Designing a minibinder against RNA 2',3'-cyclic phosphodiesterase

The target is an RNA 2',3'-cyclic phosphodiesterase from Pseudomonadaceae: MIDNTLRLFFALPCPPEQAAAICAWRDDQAIDGRAVPQDNLHLPLAFLGAQPREHLDALLQMAATVHAEAFSLTLDRLTTIGKGFICLQPASTPPALLQLVEALSERLAALGVVLDCRPFLPHLTLSRQARSRAQQSAPDFTWHVDRFVLYRSVNTADGVRYDELGSWPLLP

The starting design is a minibinder of 79 residues: GLSDAEIDRKVERILRELGLAGPEATPEEVEERKEVLQFLLRFAPREVLRLAEELARAGAEDAWDIIAELYERVRARLR

The site on the target combines hydrophobic side chains (Phe47, Ile81, Phe85), polar ones (His123, Thr125, Ser153) and several arginines (Arg7, Arg34, Arg118, Arg128). The binder meets it mainly with helix 2, which is rich in glutamate, while helices 1 and 4 add further contacts. All structures and binding outcomes here are computed, and none has been measured. Each mutant is made from, and compared with, the parent sequence, meaning the best design so far.

The E28Q mutant is predicted to perform worse against the target than the parent sequence. The binder's Glu28, in helix 2, lies against the target's Phe85 and His123, hydrogen-bonds to His123 and Thr125, and forms a salt bridge with Arg128. Glutamine is about the same size but neutral, which suggests that the charge matters. The mutant cannot be placed reliably on the target, so its own contacts are unknown.

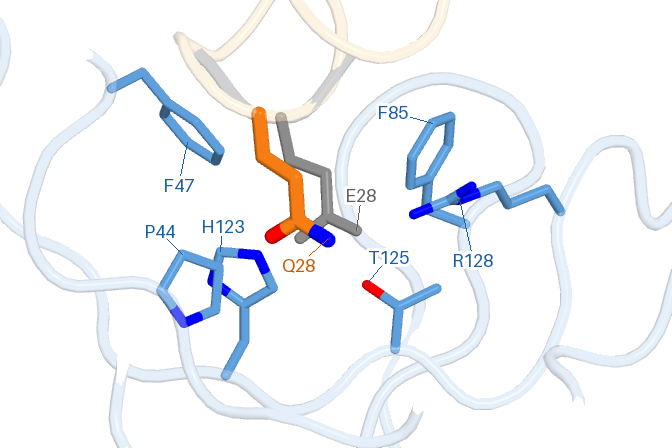
E28Q is overlaid on the earlier design's pose, with the old side chain gray, the new one orange, and target residues including His123, Thr125 and Arg128 blue. Dashes in these pictures mark polar contacts in a single prediction; the discussion ignores those that don't recur across predictions.

Once T26I is in the sequence, affinity is expected to be higher. Binder position 26 sits in the loop just before helix 2, and both threonine and isoleucine rest against the target's Ile81. Isoleucine has no hydroxyl and offers more hydrocarbon surface, which plausibly suits this nonpolar neighbor. Although the binder's Phe43 loses contact with the target's Thr156, the mutant becomes the parent sequence.

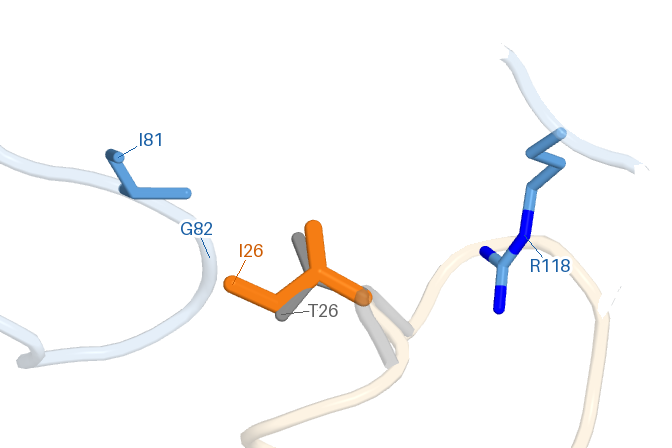
T26I is shown with the target's Ile81, Gly82 and Arg118.

The E28F mutant shows far poorer predicted binding. Phenylalanine might seem a fair partner for the target's Phe47 and Phe85, which both touch the binder's Glu28. However, its ring cannot replace the hydrogen bonds to the target's His123 and Thr125 or the salt bridge to Arg128. That loss is a likely cause, though the model gives no trustworthy arrangement of the complex.

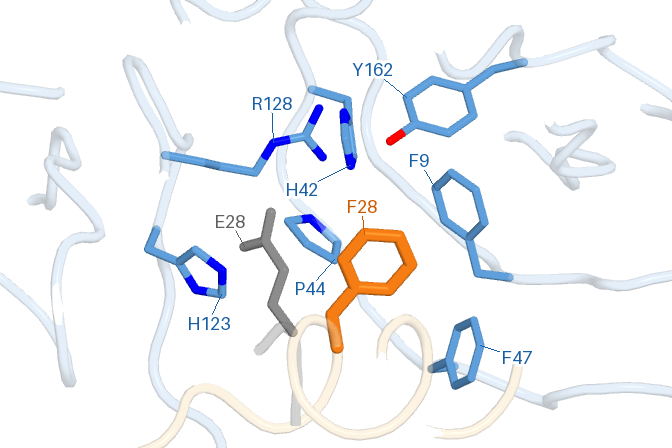
E28F is shown with target residues including Phe47, His123 and Arg128.

Computationally, the binder carrying E29W+E31Y binds much less favorably than the parent sequence. In helix 2, Glu29 hydrogen-bonds to the backbone of the target's Lys83 and touches Lys83 and Phe85, while the binder's Glu31 pairs with the target's Arg7 and lies against Phe47. The mutant exchanges both charges for bulky rings, and its placement is uncertain. Lost polar contacts or crowding could be responsible, and neither substitution can be blamed individually.

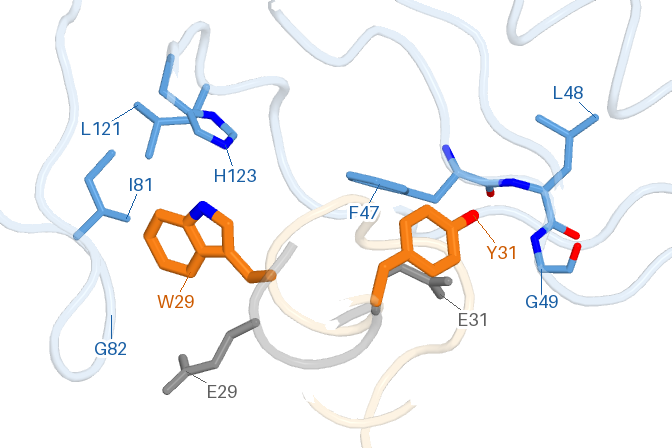
E29W+E31Y is overlaid on the earlier design's pose, with target residues including Phe47, Ile81 and Gly82.

The E32Y mutant is predicted to bind about as strongly as the parent sequence. Glu32, in the binder's helix 2, forms a salt bridge with the target's Arg34 and touches Phe85. Tyrosine gives up the bridge, but lies against the target's Phe85, Arg128 and Gln129 and hydrogen-bonds to Gln129. The gains and the loss seem to cancel, and the parent sequence stays as it is.

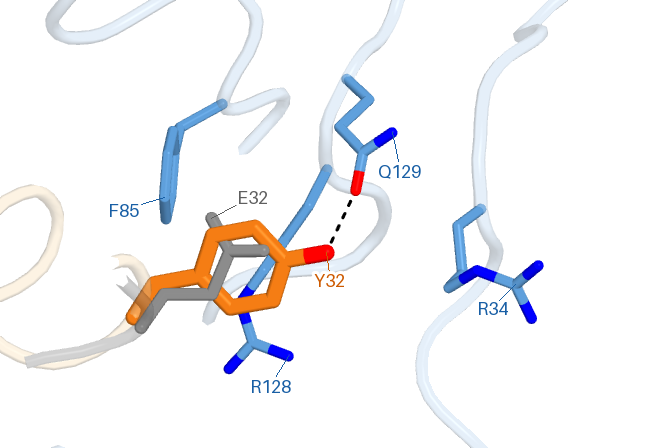
E32Y is shown with the target's Arg34, Phe85, Arg128 and Gln129.

Against the target, the E28D mutant performs worse than the parent sequence in the prediction. Aspartate keeps the charge but is one methylene shorter. It still hydrogen-bonds to the target's His123 and touches Phe47 and Phe85, yet it no longer bonds to Thr125 or pairs with Arg128. The binder's Glu31 also loses its bridge to the target's Arg7, and a new one between the binder's Glu35 and the target's Arg128 apparently does not compensate. Position 28 seems to need reach as well as charge.

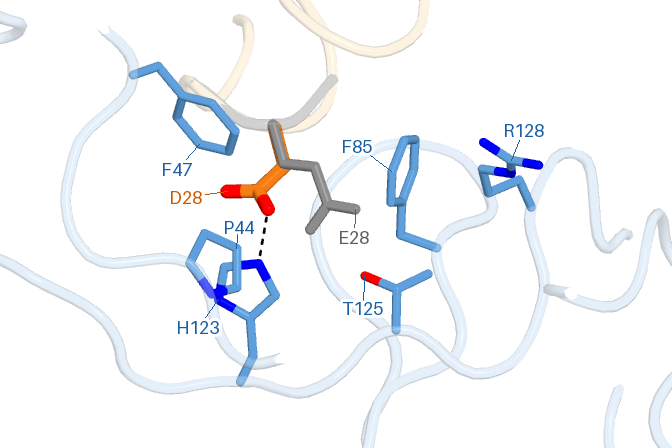
E28D is shown with target residues including His123, Thr125 and Arg128.

With R75S in the sequence, predicted affinity is lower. Arg75, in the binder's helix 4, lies near the target's Arg34, so removing it could relieve repulsion between like charges. But it also hydrogen-bonds to the backbone of the target's Asp158, whereas the short serine makes no lasting contact with the target. The long side chain's contact may be worth more than the repulsion costs.

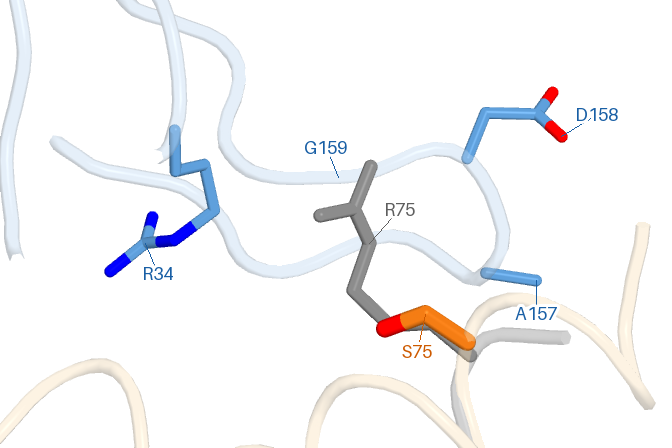
R75S is shown with the target's Arg34, Ala157, Asp158 and Gly159.

The D8N+P27Q mutant shows better predicted binding. In the binder's helix 1, Asp8 forms a salt bridge with the target's Arg7, while Asn8 only grazes the target's Ala50. At the start of helix 2, Gln27 keeps proline's contacts with the target's Phe47 and Asp116 but loses Arg118. Elsewhere, the backbone of the binder's Ala21 gains a hydrogen bond to that arginine, and the binder's Asp4 settles against the target's Thr5. The direct contacts do not explain the gain, and neither substitution is tested alone. Both pass into the parent sequence.

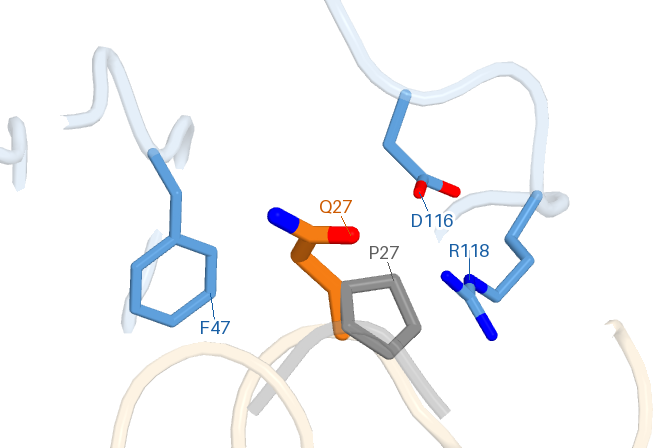
P27Q is shown with the target's Phe47, Asp116 and Arg118.

Computationally, the binder carrying D4E binds less favorably than the parent sequence. Asp4, in helix 1, touches the target's Asp3 and Thr5 and hydrogen-bonds to the Thr5 backbone. The longer glutamate loses its hold on Thr5 and brings its negative charge close to the target's Asp3. Trading a hydrogen bond for repulsion probably accounts for the decline.

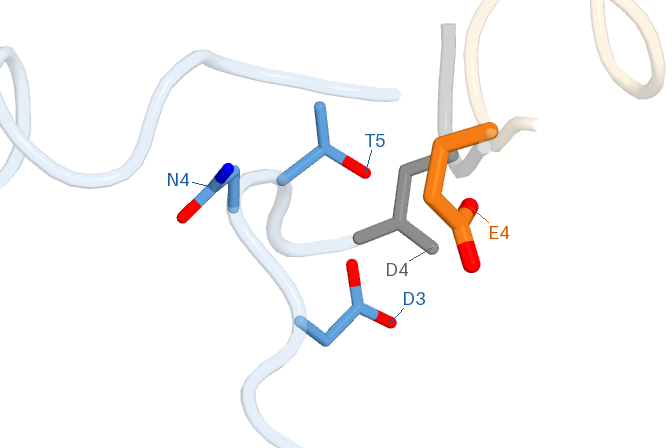
D4E is shown with the target's Asp3, Asn4 and Thr5.

The E28F mutant, made from the updated parent sequence, is predicted to bind far less strongly. This time the ring can be placed, among the target's Phe47, Ile81, Phe85, Cys87 and His123. The hydrogen bonds to His123 and Thr125 and the bridge to Arg128 are gone, as are the hydrogen bonds that the binder's Asp4 and Ala21 make to the target. Even extensive nonpolar packing seems a poor replacement for glutamate's polar contacts.

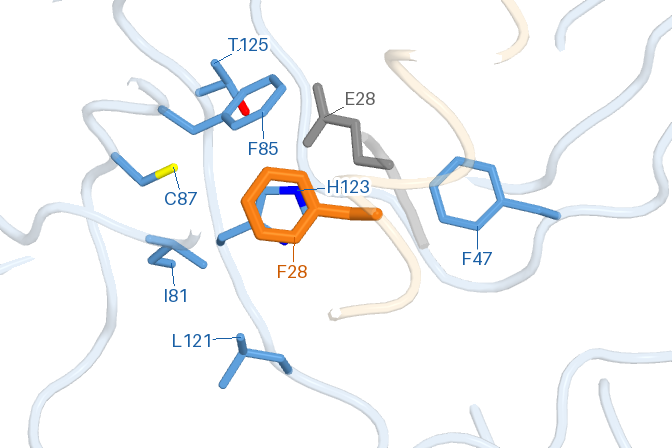
E28F is shown with target residues including Phe47, Ile81, Phe85, Cys87 and His123.

The I26T mutant, which restores the starting residue, is predicted to perform worse than the parent sequence. The binder's Ile26 now touches the target's Ile81 and Phe85, whereas threonine reaches only Ile81. Nearby, the binder's Glu28 and Glu29 lose packing against the target's Phe47 and Lys83, respectively. The reversal supports the inference that a larger nonpolar side chain helps seat this loop.

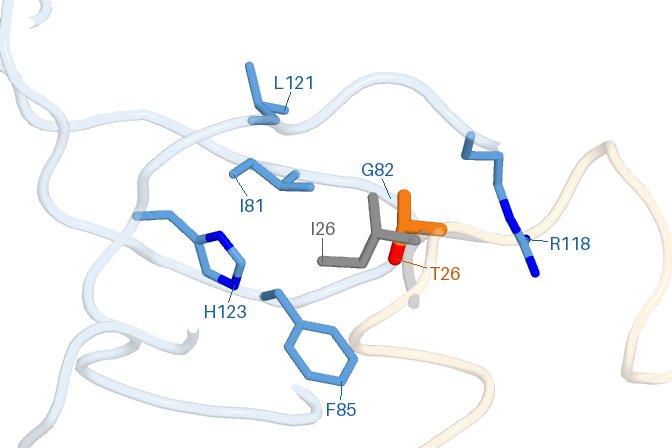
I26T is shown with target residues including Ile81, Phe85 and His123.

Once I26T+V30L is in the sequence, affinity is expected to be much lower. Thr26 again keeps contact with the target's Ile81 and loses Phe85. In the binder's helix 2, Val30 only brushes the target's Arg118, and leucine brushes Asp116 and Arg118. The binder's Ala21 also loses its hydrogen bond to that arginine. Since the drop exceeds that of I26T alone, V30L appears to add a cost in this background, though its faint contacts do not show why.

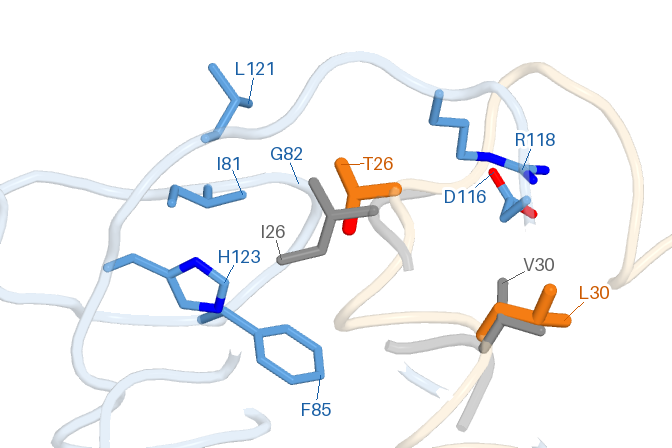
I26T+V30L is shown with target residues including Ile81, Phe85, Asp116 and Arg118.

The E29D mutant shows far poorer predicted binding. The binder's Glu29 lies against the target's Gly82, Lys83 and Phe85 and hydrogen-bonds to the Lys83 backbone. Aspartate has the same charge but may be too short to make that bond. This remains an inference, because the mutant has no dependable modelled position on the target.

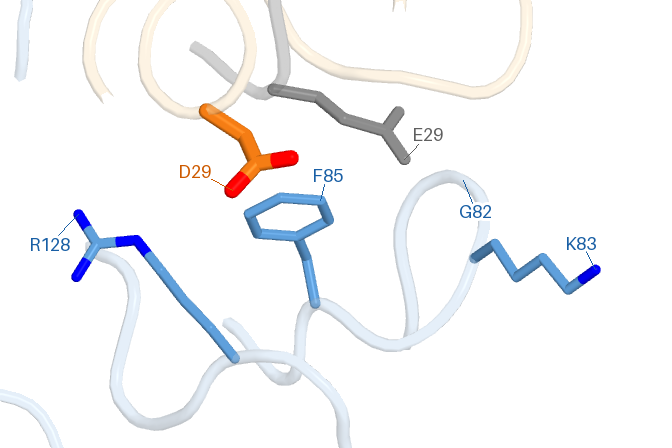
E29D is shown with the target's Gly82, Lys83, Phe85 and Arg128.

Computationally, the binder carrying E35L binds more favorably than the parent sequence. Glu35, in helix 2, touches the target's Arg7 and Asn155 and hydrogen-bonds to Ser153. Leucine fits against the target's Arg7, Ser153 and Val160, while its backbone hydrogen-bonds to Asn155. Burying a charge without a partner is costly, and this glutamate has no salt bridge in the parent sequence, so a nonpolar side chain may suit the spot better. E35L is carried forward.

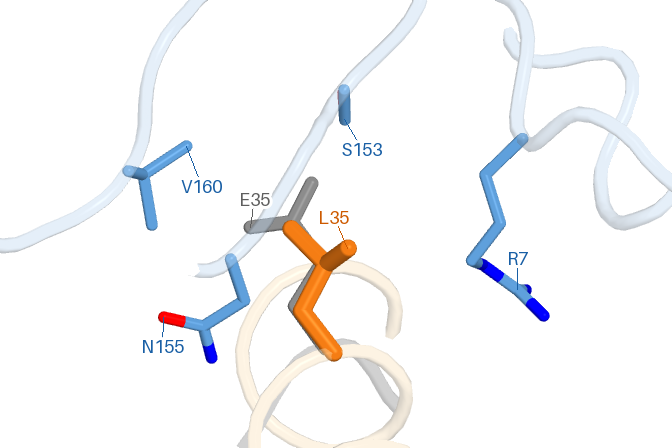
E35L is shown with the target's Arg7, Ser153, Asn155 and Val160.

The E28F mutant, now made with Leu35 in the binder, is expected to bind far less strongly. In the parent sequence, Glu28 still bonds to the target's His123 and Thr125 and pairs with Arg128, while the mutant yields no reliable complex. The new packing farther along helix 2 evidently does not make those polar contacts dispensable.

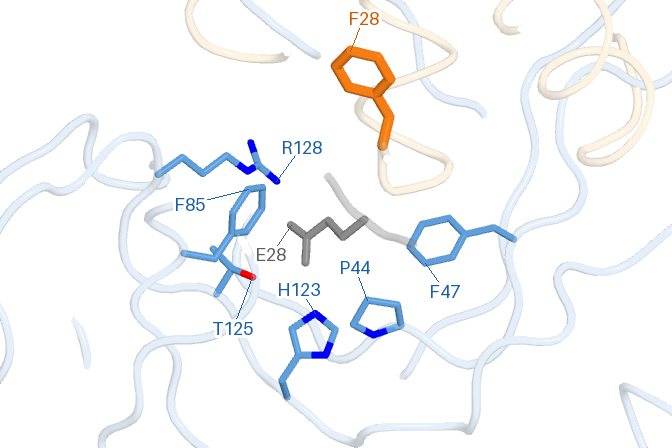
E28F is overlaid on the earlier design's pose, with target residues including His123, Thr125 and Arg128.

Against the target, the E32Y mutant is now predicted to perform better than the parent sequence. Here the binder's Glu32 has no salt bridge to the target's Arg34 and only skims Phe85 and Arg128. Tyrosine rests against the target's Arg128, and the binder's Arg75 gains packing and a backbone hydrogen bond at the target's Asp158, although the binder's Gln38, Phe39 and Tyr71 lose contacts. The same substitution made little difference earlier, perhaps because glutamate then had a salt bridge to lose. This time it is kept.

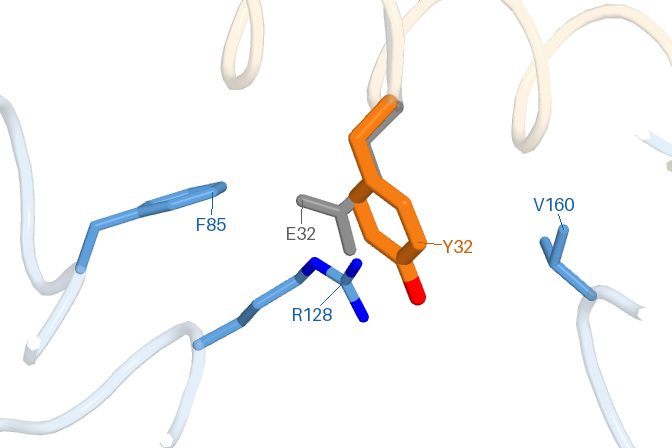
E32Y is shown with the target's Phe85, Arg128 and Val160.

The best design overall carries D8N+T26I+P27Q+E32Y+E35L. It is predicted to bind far better than the starting design, and its interface is modelled with confidence.

Its sequence is: GLSDAEINRKVERILRELGLAGPEAIQEEVEYRKLVLQFLLRFAPREVLRLAEELARAGAEDAWDIIAELYERVRARLR

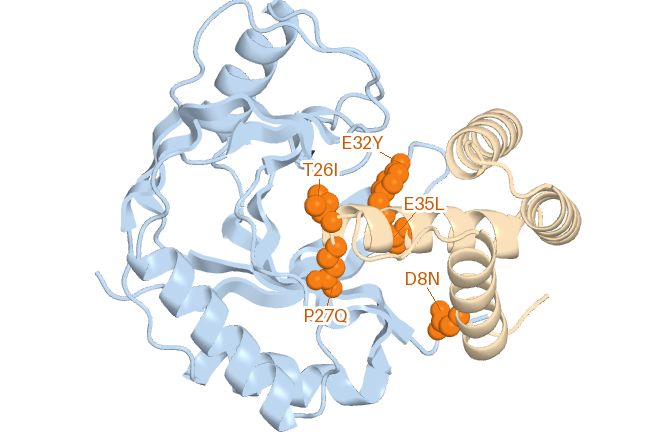
The whole final complex is shown with the target pale blue, the binder pale orange, and the side chains that differ from the start as orange spheres.

The predictions favor a binder whose helix 2 carries the interface, with full-length glutamates at positions 28 and 29. Glu28 reaches the target's His123, Thr125 and Arg128, and the binder's Glu29 reaches the backbone of the target's Lys83. The binder's Glu31 pairs with the target's Arg7 and seems worth keeping, although it is never changed alone. Around this polar core, the predictions favor side chains that pack: isoleucine at 26 against the target's Ile81, leucine at 35 against its Arg7 and Val160, and, with the other substitutions present, tyrosine at 32 against its Arg128. The binder's Asn8 and Gln27 are supported only as a pair, while its Asp4 and Arg75 appear useful for their hydrogen bonds to the target's backbone.

The predictions disfavor a neutral, shorter or aromatic residue at binder position 28, a shorter one at 29, and bulky rings at 29 and 31 together. They also disfavor lengthening Asp4, cutting Arg75 back to serine, and returning to threonine at 26, especially with leucine at 30. Although the site is rich in arginine, they favor the helix 2 glutamates where these reach specific partners, and packing side chains where the charge goes unpaired.